The nanobody covered a patch near the C-terminal end of a bacterial 5'-deoxynucleotidase, formed by two neighboring helices and the loop that follows them. Lysines and glutamines there surround a few nonpolar side chains.

Target sequence: MPDIDWEKIVKFVSEIYMLKRNRHEGFRLAGVEHPDSLADHITIAAQLAYIIGELEGLDGKTCATMVIFHDNGEVRTTDQHKVAARYIDKDKAEHQALTDQMDFLPPAIRTKIIDLYDQCENHSSPEGIVAKDADWLEAALQAKIYSEQGYQNLETWVQNVSQSLKTKSAKKLLAQIKVMDNFTTVWWKGLNISREEVYGK

Starting nanobody: QVQLVESGGGLVQAGDSLRLSCAASGRTESILVMGWFRQAPGKERERVASIDVESGYTDYADSVKGRFTISRDNAKRTLYLQMNTLKPEDTAVYYCAAVDDLQNMYWGQGTQVTVSS

A model of the two together, with the target as the first chain:
């Protein structure tokens, strides 16, 4: 039986740490100087994918896993903002980068990750549609947070991204957020938080 | 397209009640969430209340909880805001808002509510 090539797996693990260093470059076009990392984005988007997937009556674990790996090609290509994408074939480059990166992994694992990636990228399954919605929704919500911090020129970008949403649950969630005053702080302003409850007497 | 028209504003005394209405017309079946906002002179617009059209779930700003009630009559395509125990600080232009399934946000022209002491 073929043995596991642990050196290649270590190379894969070392490489994916770039997700913590590579930036969500679209926000630089709006003047955000220190945008969130790809890892920051993926962490929140995967939780959204799980929740939306379950609300849609689908396998939330599959939806979340699609999001976890969906930006792996961007480790090598970086996140190409929409202006850069006019000058390169972004989709082909990201798919090739992903495929090359997956050569570090055992064939059975590689095949499963590529299949998840393709479903998300191509919207070829209900779970893939959820995963892409979660990806877009996280970007729209992060843009709303930046806007609430005072960054200008994000509203049209947020509107365009939000209009791409396809699932009922993602649409309802964003619509609810739009009728709230401040998304950044809404989670705690309704809680009964006292200093005693948080820190004790 | 969705059009929103508010009515029911006016001048009242502190402690009085008032009921605002918002008539929705156009492609109203696409509306996911509706709400009431208000803007006092020199202040930012703030949320007062919201309602999920399908489930009926409601939410309120802390400043109006227990005094204001949002509701919707689906048959008449009308949103309501019942405002009880009015205070001078409730004085503002009140706006109806709706968000559709394409995430477009629609606003009414506003109705003035003035609460004298």
């Amino acid at each position: 039986m073929p043995d596991i090539d642990w050196e290649k797996i270590v190379k894969f693990v070392s490489e994916i740490y770039m997700l913590k260093r590579n930036r969500h470059e679209g926000f630089r076009l709006a003047g955000v100087e220190h945008p969130d990392s790809l890892a920051d984005h993926i962490t929140i988007a995967a939780q959204l994918a799980y929740i939306i997937g379950e609300l849609e009556g689908l396998d939330g674990k599959t939806c979340a896993t699609m999001v976890i790996f969906h930006d792996n090609g961007e480790v090598r290509t970086t996140d190409q903002h929409k202006v850069a994408a006019r000058y390169i074939d972004k989709d082909k480059a990201e798919h090739q980068a992903l495929t090359d990166q997956m050569d570090f992994l055992p064939p059975a694992i590689r095949t499963k990750i590529i299949d998840l990636y393709d479903q998300c990228e191509n919207h070829s399954s209900p779970e893939g549609i959820v995963a892409k919605d979660a990806d877009w929704l996280e970007a729209a919500l992060q843009a709303k947070i930046y806007s609430e911090q005072g960054y200008q020129n994000l509203e049209t970008w947020v509107q365009n991204v939000s209009q791409s949403l396809k699932t009922k649950s993602a649409k309802k969630l964003l619509a609810q957020i739009k009728v709230m005053d401040n998304f950044t702080t809404v989670w705690w302003k309704g809680l009964n938080i006292s200093r005693e409850e948080v820190y004790g007497k | 397209q969705v059009q929103l028209v508010e009515s029911g504003g006016g001048l009242v005394q502190a402690g009085d009640s008032l009921r605002l209405s918002c008539a929705a017309s156009g492609r109203t079946e696409s509306i996911l969430v509706m709400g009431w906002f208000r803007q006092a002179p020199g202040k930012e617009r703030e949320r007062v209340a919201s309602i999920d059209v399908e489930s009926g779930y409601t939410d309120y700003a802390d400043s109006v909880k227990g005094r204001f009630t949002i509701s919707r009559d689906n048959a008449k395509r009308t949103l309501y805001l019942q405002m009880n125990t009015l205070k001078p600080e409730d004085t503002a232009v009140y706006y109806c808002a709706a968000v559709d399934d394409l995430q477009n946000m629609y606003w009414g022209q506003g109705t003035q509510v003035t609460v004298s002491s």

Every verdict on binding is a prediction drawn from a modeled interface, so structures and outcomes alike were computed, not measured. Numbering runs sequentially along each chain, with no antibody scheme. Changes were always made in the nanobody, and each variant was built on and compared with the template, the best design up to that point.

## Proline at 54

Proline in place of Glu54 was predicted to diminish binding greatly. This CDR2 glutamate had formed salt bridges with the target's Lys168 and Lys172, and the variant could not be placed reliably. Proline removes the charge and restricts the backbone, and either could have been responsible.

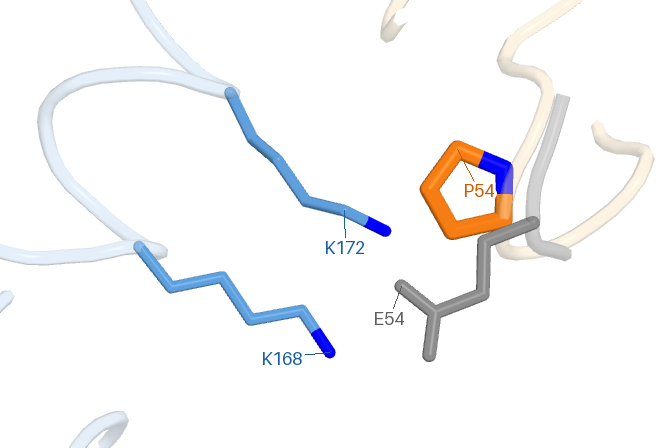
Proline in place of Glu54, overlaid on the template's pose near Lys168 and Lys172, with the old side chain gray, the new one orange and target residues blue. These views use one predicted model apiece and draw its polar contacts as dashes; the text goes by what most predictions agree on, which may be fewer bonds.

## Isoleucine at 102

Isoleucine in place of Leu102 left predicted binding about the same. The CDR3 leucine only grazed the target's Gln159 and Gln163. Isoleucine made a backbone hydrogen bond to Gln159, but to no evident advantage.

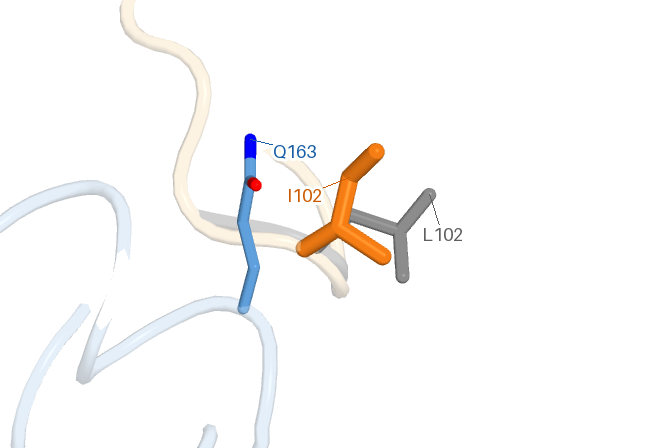
Isoleucine in place of Leu102, beside the target's Gln163.

## Asparagine at 50

Asparagine in place of Ser50 gave a large predicted gain and became the template. Both CDR2 residues hydrogen-bonded to the target's Gln176 and rested against Val179, while the nanobody's Leu102 gained a backbone hydrogen bond to Gln163. The longer amide may have fitted better, though such similar contacts hardly explain the size of the gain.

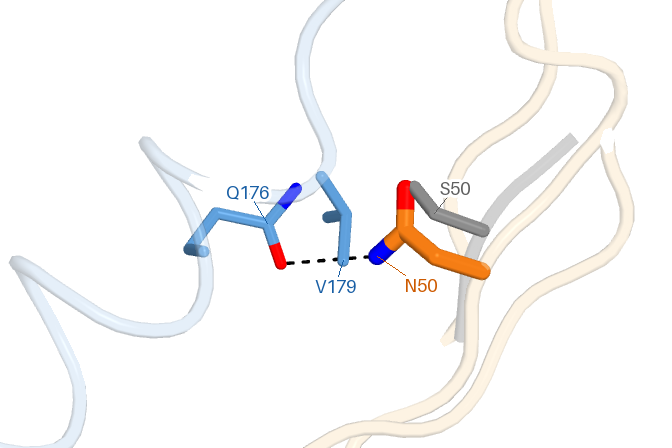
Asparagine in place of Ser50, with the target's Gln176 and Val179.

## Positions 52, 99 and 105

Alanine in place of Asp52, isoleucine in place of Val99 and tyrosine in place of Met105 were together strongly disfavored by the calculation. Asp52 had paired with the target's Lys172, while in CDR3 Val99 had lain against Ala175 and Lys178, and Met105 against Val179. No dependable pose emerged. Lost charge and added bulk were both plausible causes, but no single change could be blamed.

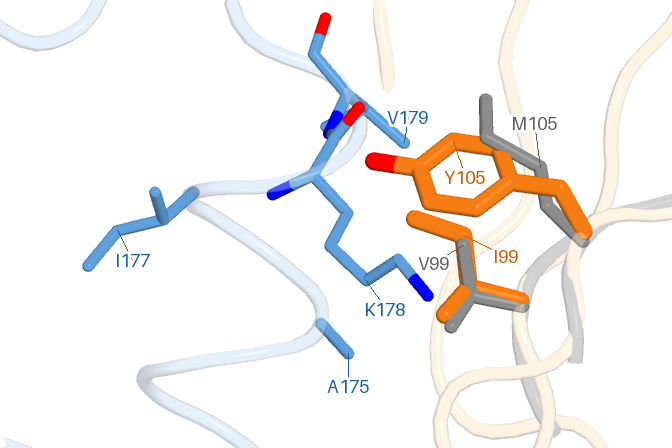
Isoleucine in place of Val99 and tyrosine in place of Met105, overlaid on the template's pose near the target's Ala175, Lys178 and Val179.

## Leucine at 54

Leucine in place of Glu54 brought a large predicted loss. The salt bridges to the target's Lys168 and Lys172 vanished, and leucine found no lasting contact. Since leucine lacks proline's backbone constraint, the missing negative charge became the likelier explanation for both results.

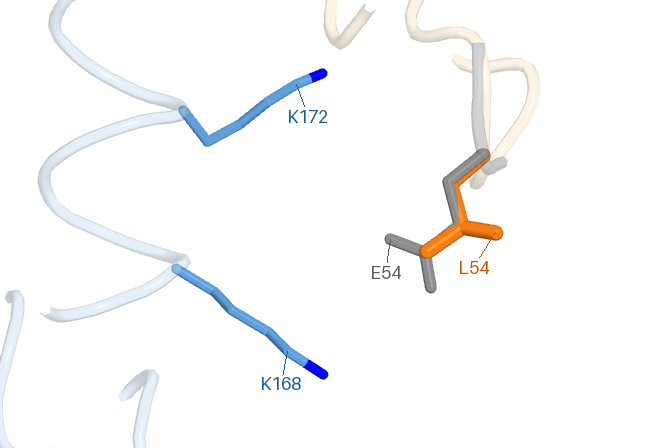
Leucine in place of Glu54, near the target's Lys168 and Lys172.

## Leucine at 103

Leucine in place of Gln103 was computed to be roughly neutral. The CDR3 glutamine had hydrogen-bonded to the backbone of the target's Lys171 and Ala175. Leucine instead nestled against those residues, retaining contact with Ser162 and Leu174 and a backbone bond to Lys178. Hydrogen bonds from the CDR3 loop to Gln159 and Gln163 were lost, so the extra nonpolar contact may simply have offset the polar losses.

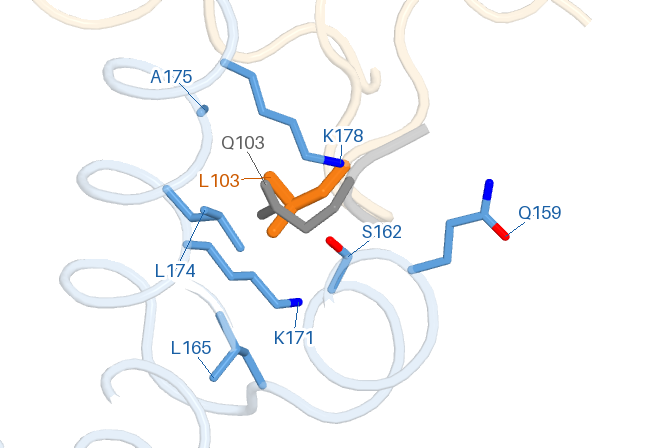
Leucine in place of Gln103, among the target's Ser162, Lys171, Leu174, Ala175 and Lys178.

## Asparagine at 103

Asparagine in place of Gln103 was favored by the calculation and was carried forward. Shorter by one carbon, it lay against the target's Leu174 and Lys178 and kept the backbone bond to Lys178, but gave up glutamine's other hydrogen bonds. The nanobody's Leu102 gained a backbone bond to Ser162, while the loop's bonds to Gln163 disappeared, as did contact between framework Arg47 and the target's Met180. The loop may have seated more comfortably, but the contacts alone did not account for the gain.

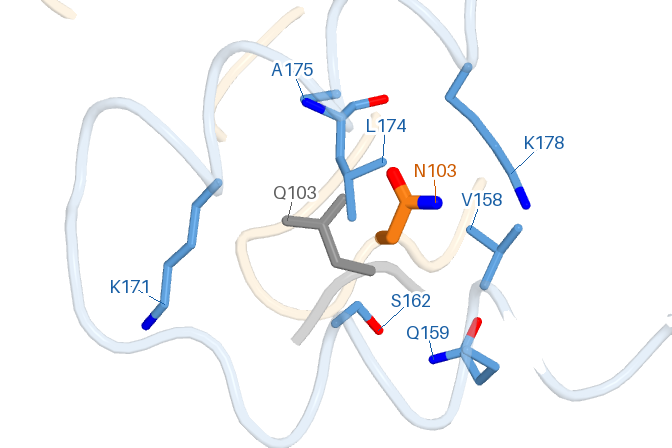
Asparagine in place of Gln103, with the target's Ser162, Leu174 and Lys178.

## Positions 32, 52 and 57

Isoleucine in place of Leu32, methionine in place of Asp52 and glutamine in place of Tyr57 were together predicted to boost binding, and all entered the template. In CDR1, Ile32 covered the target's Lys171, Lys172 and Ala175 as leucine had. Met52 lay along Lys172, replacing a salt bridge with nonpolar contact, which lysine's long hydrocarbon stem allows. Neither residue at 57 held a stable contact, and the nanobody's Glu54 lost its bridge to Lys168. The gain could not be assigned to any one change.

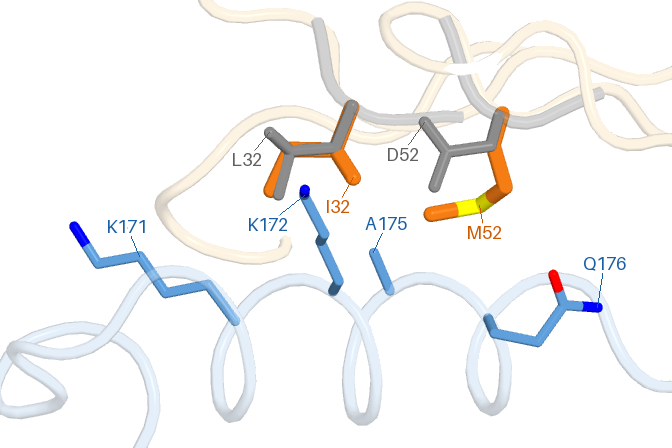
Isoleucine in place of Leu32 and methionine in place of Asp52, by the target's Lys171, Lys172, Ala175 and Gln176.

## Tyrosine at 99

Tyrosine in place of Val99 was computed to be highly unfavorable. Valine had fitted against the target's Ala175 and Lys178, and the variant had no trustworthy pose. An alanine lets a partner approach the helix closely, so there was probably no room for an aromatic ring.

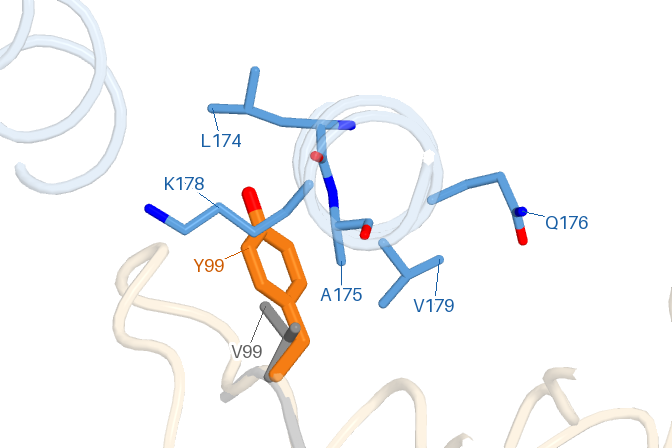
Tyrosine in place of Val99, overlaid on the template's pose near the target's Ala175 and Lys178.

## Glutamate at 101

Glutamate in place of Asp101 made no real difference to predicted binding, and the template stood. The CDR3 aspartate only brushed the target's Ser162 and Lys171, whereas the longer glutamate formed a salt bridge with Lys171. That pairing may have been too exposed to water to repay the cost of ordering flexible side chains.

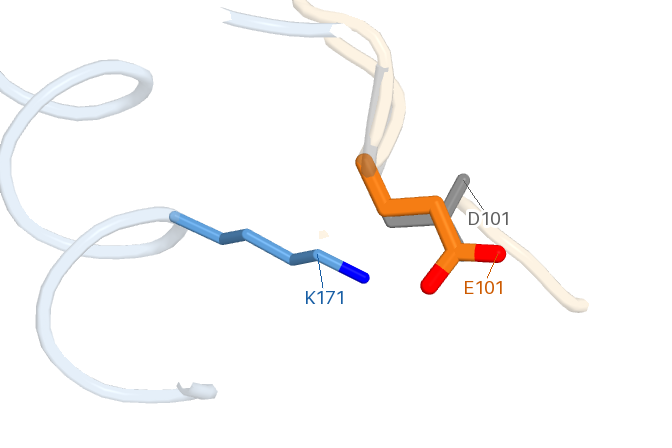
Glutamate in place of Asp101, beside the target's Lys171.

## Aspartate at 54

Aspartate in place of Glu54 was neither favored nor disfavored by the calculation, so glutamate stayed. The salt bridge to the target's Lys172 survived, and the nanobody's Met52 picked up contact with Gln176. Set beside proline and leucine, this suggested that charge mattered here more than length.

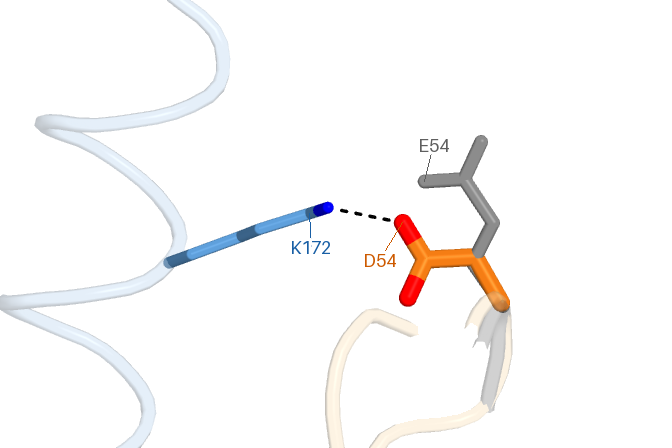
Aspartate in place of Glu54, with the target's Lys172.

## Positions 59, 103 and 104

Arginine in place of Asp59, phenylalanine in place of Asn103 and serine in place of Asn104 produced a large predicted loss. Phe103 spread beyond the target's Leu174 and Lys178 to Ser162, Leu165, Lys171 and Ala175. However, Ser104 lost asparagine's hydrogen bond to Gln159, and Arg59 lacked even aspartate's faint contact with Gln176. The nanobody's Ile32 also left Lys171, and its Met105 left Lys178. The ring may have displaced its neighbors, but its effect could not be separated from the other changes.

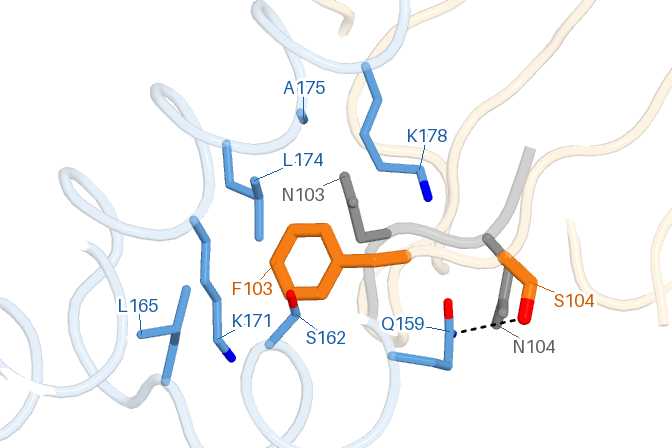
Phenylalanine in place of Asn103 and serine in place of Asn104, near the target's Gln159, Leu165, Leu174 and Lys178.

## Serine at 103

Serine in place of Asn103 was predicted to diminish binding. It still touched the target's Leu174 and made a backbone hydrogen bond to Lys178, but no longer lay against that lysine. Serine was probably too small to fill the space.

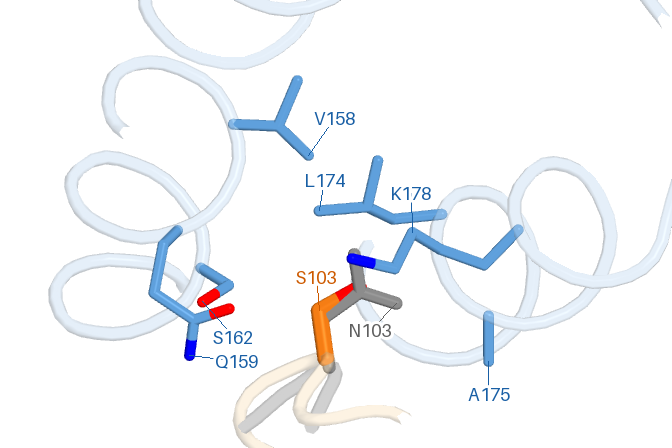
Serine in place of Asn103, by the target's Leu174 and Lys178.

## Glutamine at 103

Glutamine in place of Asn103, restoring the starting residue, was computed to be unfavorable. Its earlier hydrogen bonds returned, including those to the backbone of the target's Lys171 and Ala175, yet asparagine was again preferred. Like serine, glutamine did not rest against Lys178, hinting that fit mattered more than extra hydrogen bonds.

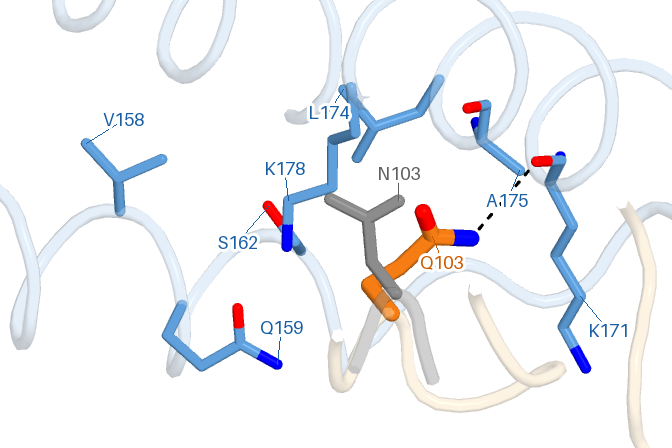
Glutamine in place of Asn103, among the target's Gln159, Lys171, Ala175 and Lys178.

## Glycine at 50

Glycine in place of Asn50 was heavily disfavored by the calculation. Asparagine had hydrogen-bonded to the target's Gln176 and leaned on Val179, and without it the binding pose was uncertain. Glycine offers no side chain for either role and may also have loosened the backbone.

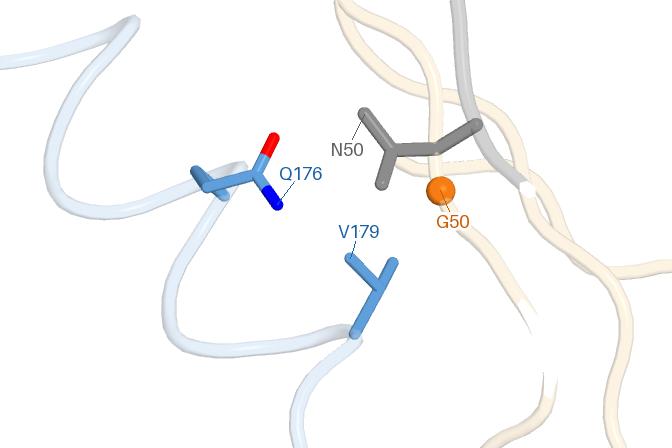
Glycine in place of Asn50, near the target's Gln176 and Val179.

## Isoleucine at 33

Isoleucine in place of Val33 left predicted binding essentially unchanged and was not kept. It preserved this CDR1 position's contacts with the target's Ala175 and Val179 and also reached Gln176, as did the nanobody's Met52. The site apparently tolerated another carbon without rewarding it.

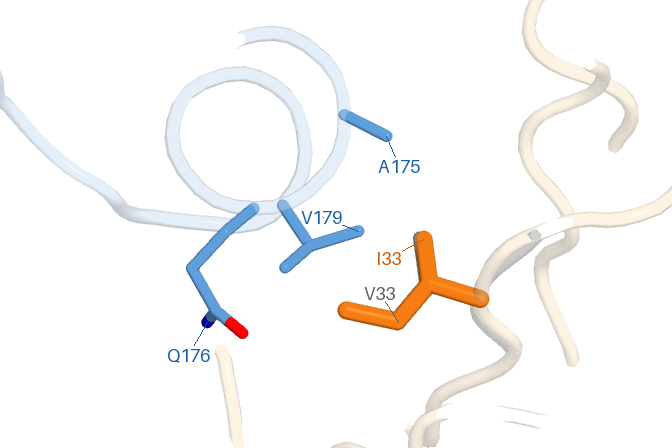
Isoleucine in place of Val33, with the target's Ala175, Gln176 and Val179.

## Phenylalanine at 105

Phenylalanine in place of Met105 gave a predicted loss. Methionine had touched both Lys178 and Val179 on the target, but the ring kept only Lys178. A flexible chain probably followed this surface better than a rigid one.

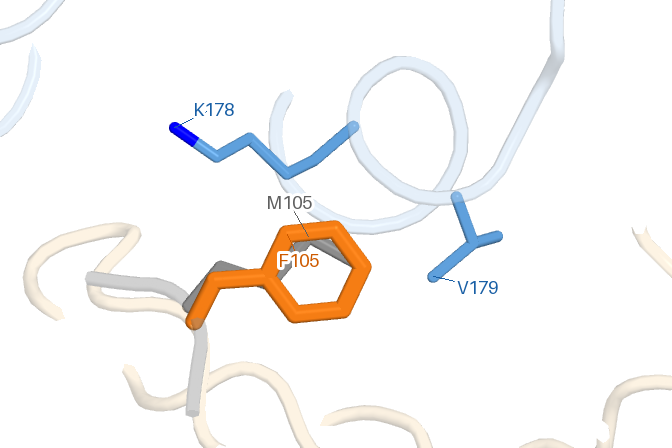
Phenylalanine in place of Met105, beside the target's Lys178 and Val179.

## Asparagine at 33

Asparagine in place of Val33 was predicted to diminish binding sharply. It traded nonpolar contact with the target's Ala175 and Val179 for a hydrogen bond to the Ala175 backbone, and the nanobody's Ile32 lost touch with Lys172. Burying an amide on this nonpolar spot likely cost more than the bond returned.

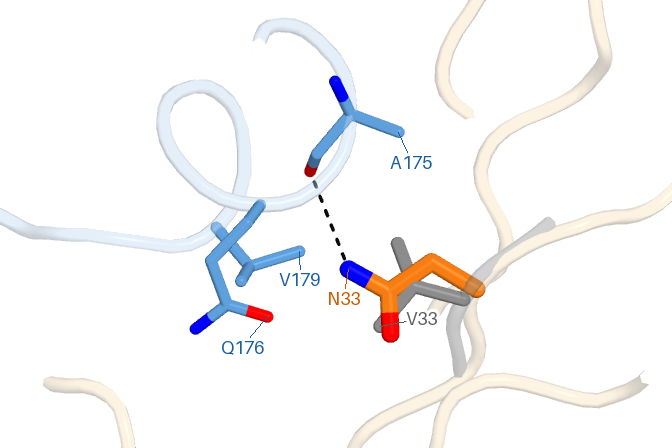
Asparagine in place of Val33, near the target's Ala175, Gln176 and Val179.

## What this target wants

The best design carried Ile32, Asn50, Met52, Gln57 and Asn103. It showed a large predicted gain over the start, with a confidently modeled interface.

Final nanobody: QVQLVESGGGLVQAGDSLRLSCAASGRTESIIVMGWFRQAPGKERERVANIMVESGQTDYADSVKGRFTISRDNAKRTLYLQMNTLKPEDTAVYYCAAVDDLNNMYWGQGTQVTVSS

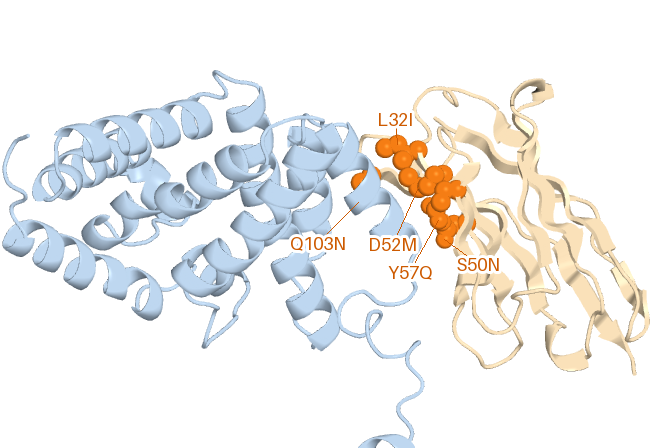
The final complex, with the target pale blue, the nanobody pale orange and side chains that differ from the start shown as orange spheres.

The predictions favored compact nonpolar side chains over the target's Ala175 and Val179: valine or isoleucine at nanobody position 33, valine at 99 and flexible methionine at 105. Ile32 and framework Phe37 completed that cover, though neither was tested alone.

Around this center, they favored asparagine at 50 facing the target's Gln176, either acidic residue at 54 facing Lys172, and asparagine at 103 against Leu174 and Lys178. At the edges, the nanobody's Leu102 and Asn104 hydrogen-bonded to Gln159, and its Arg47 to Asp181.

The calculations argued against removing the charge at 54 or the side chain at 50, placing a polar amide at 33, and putting aromatic rings at 99 or 105. Extra contacts were no guarantee of a predicted gain, as the salt bridge from 101 and glutamine's hydrogen bonds at 103 showed.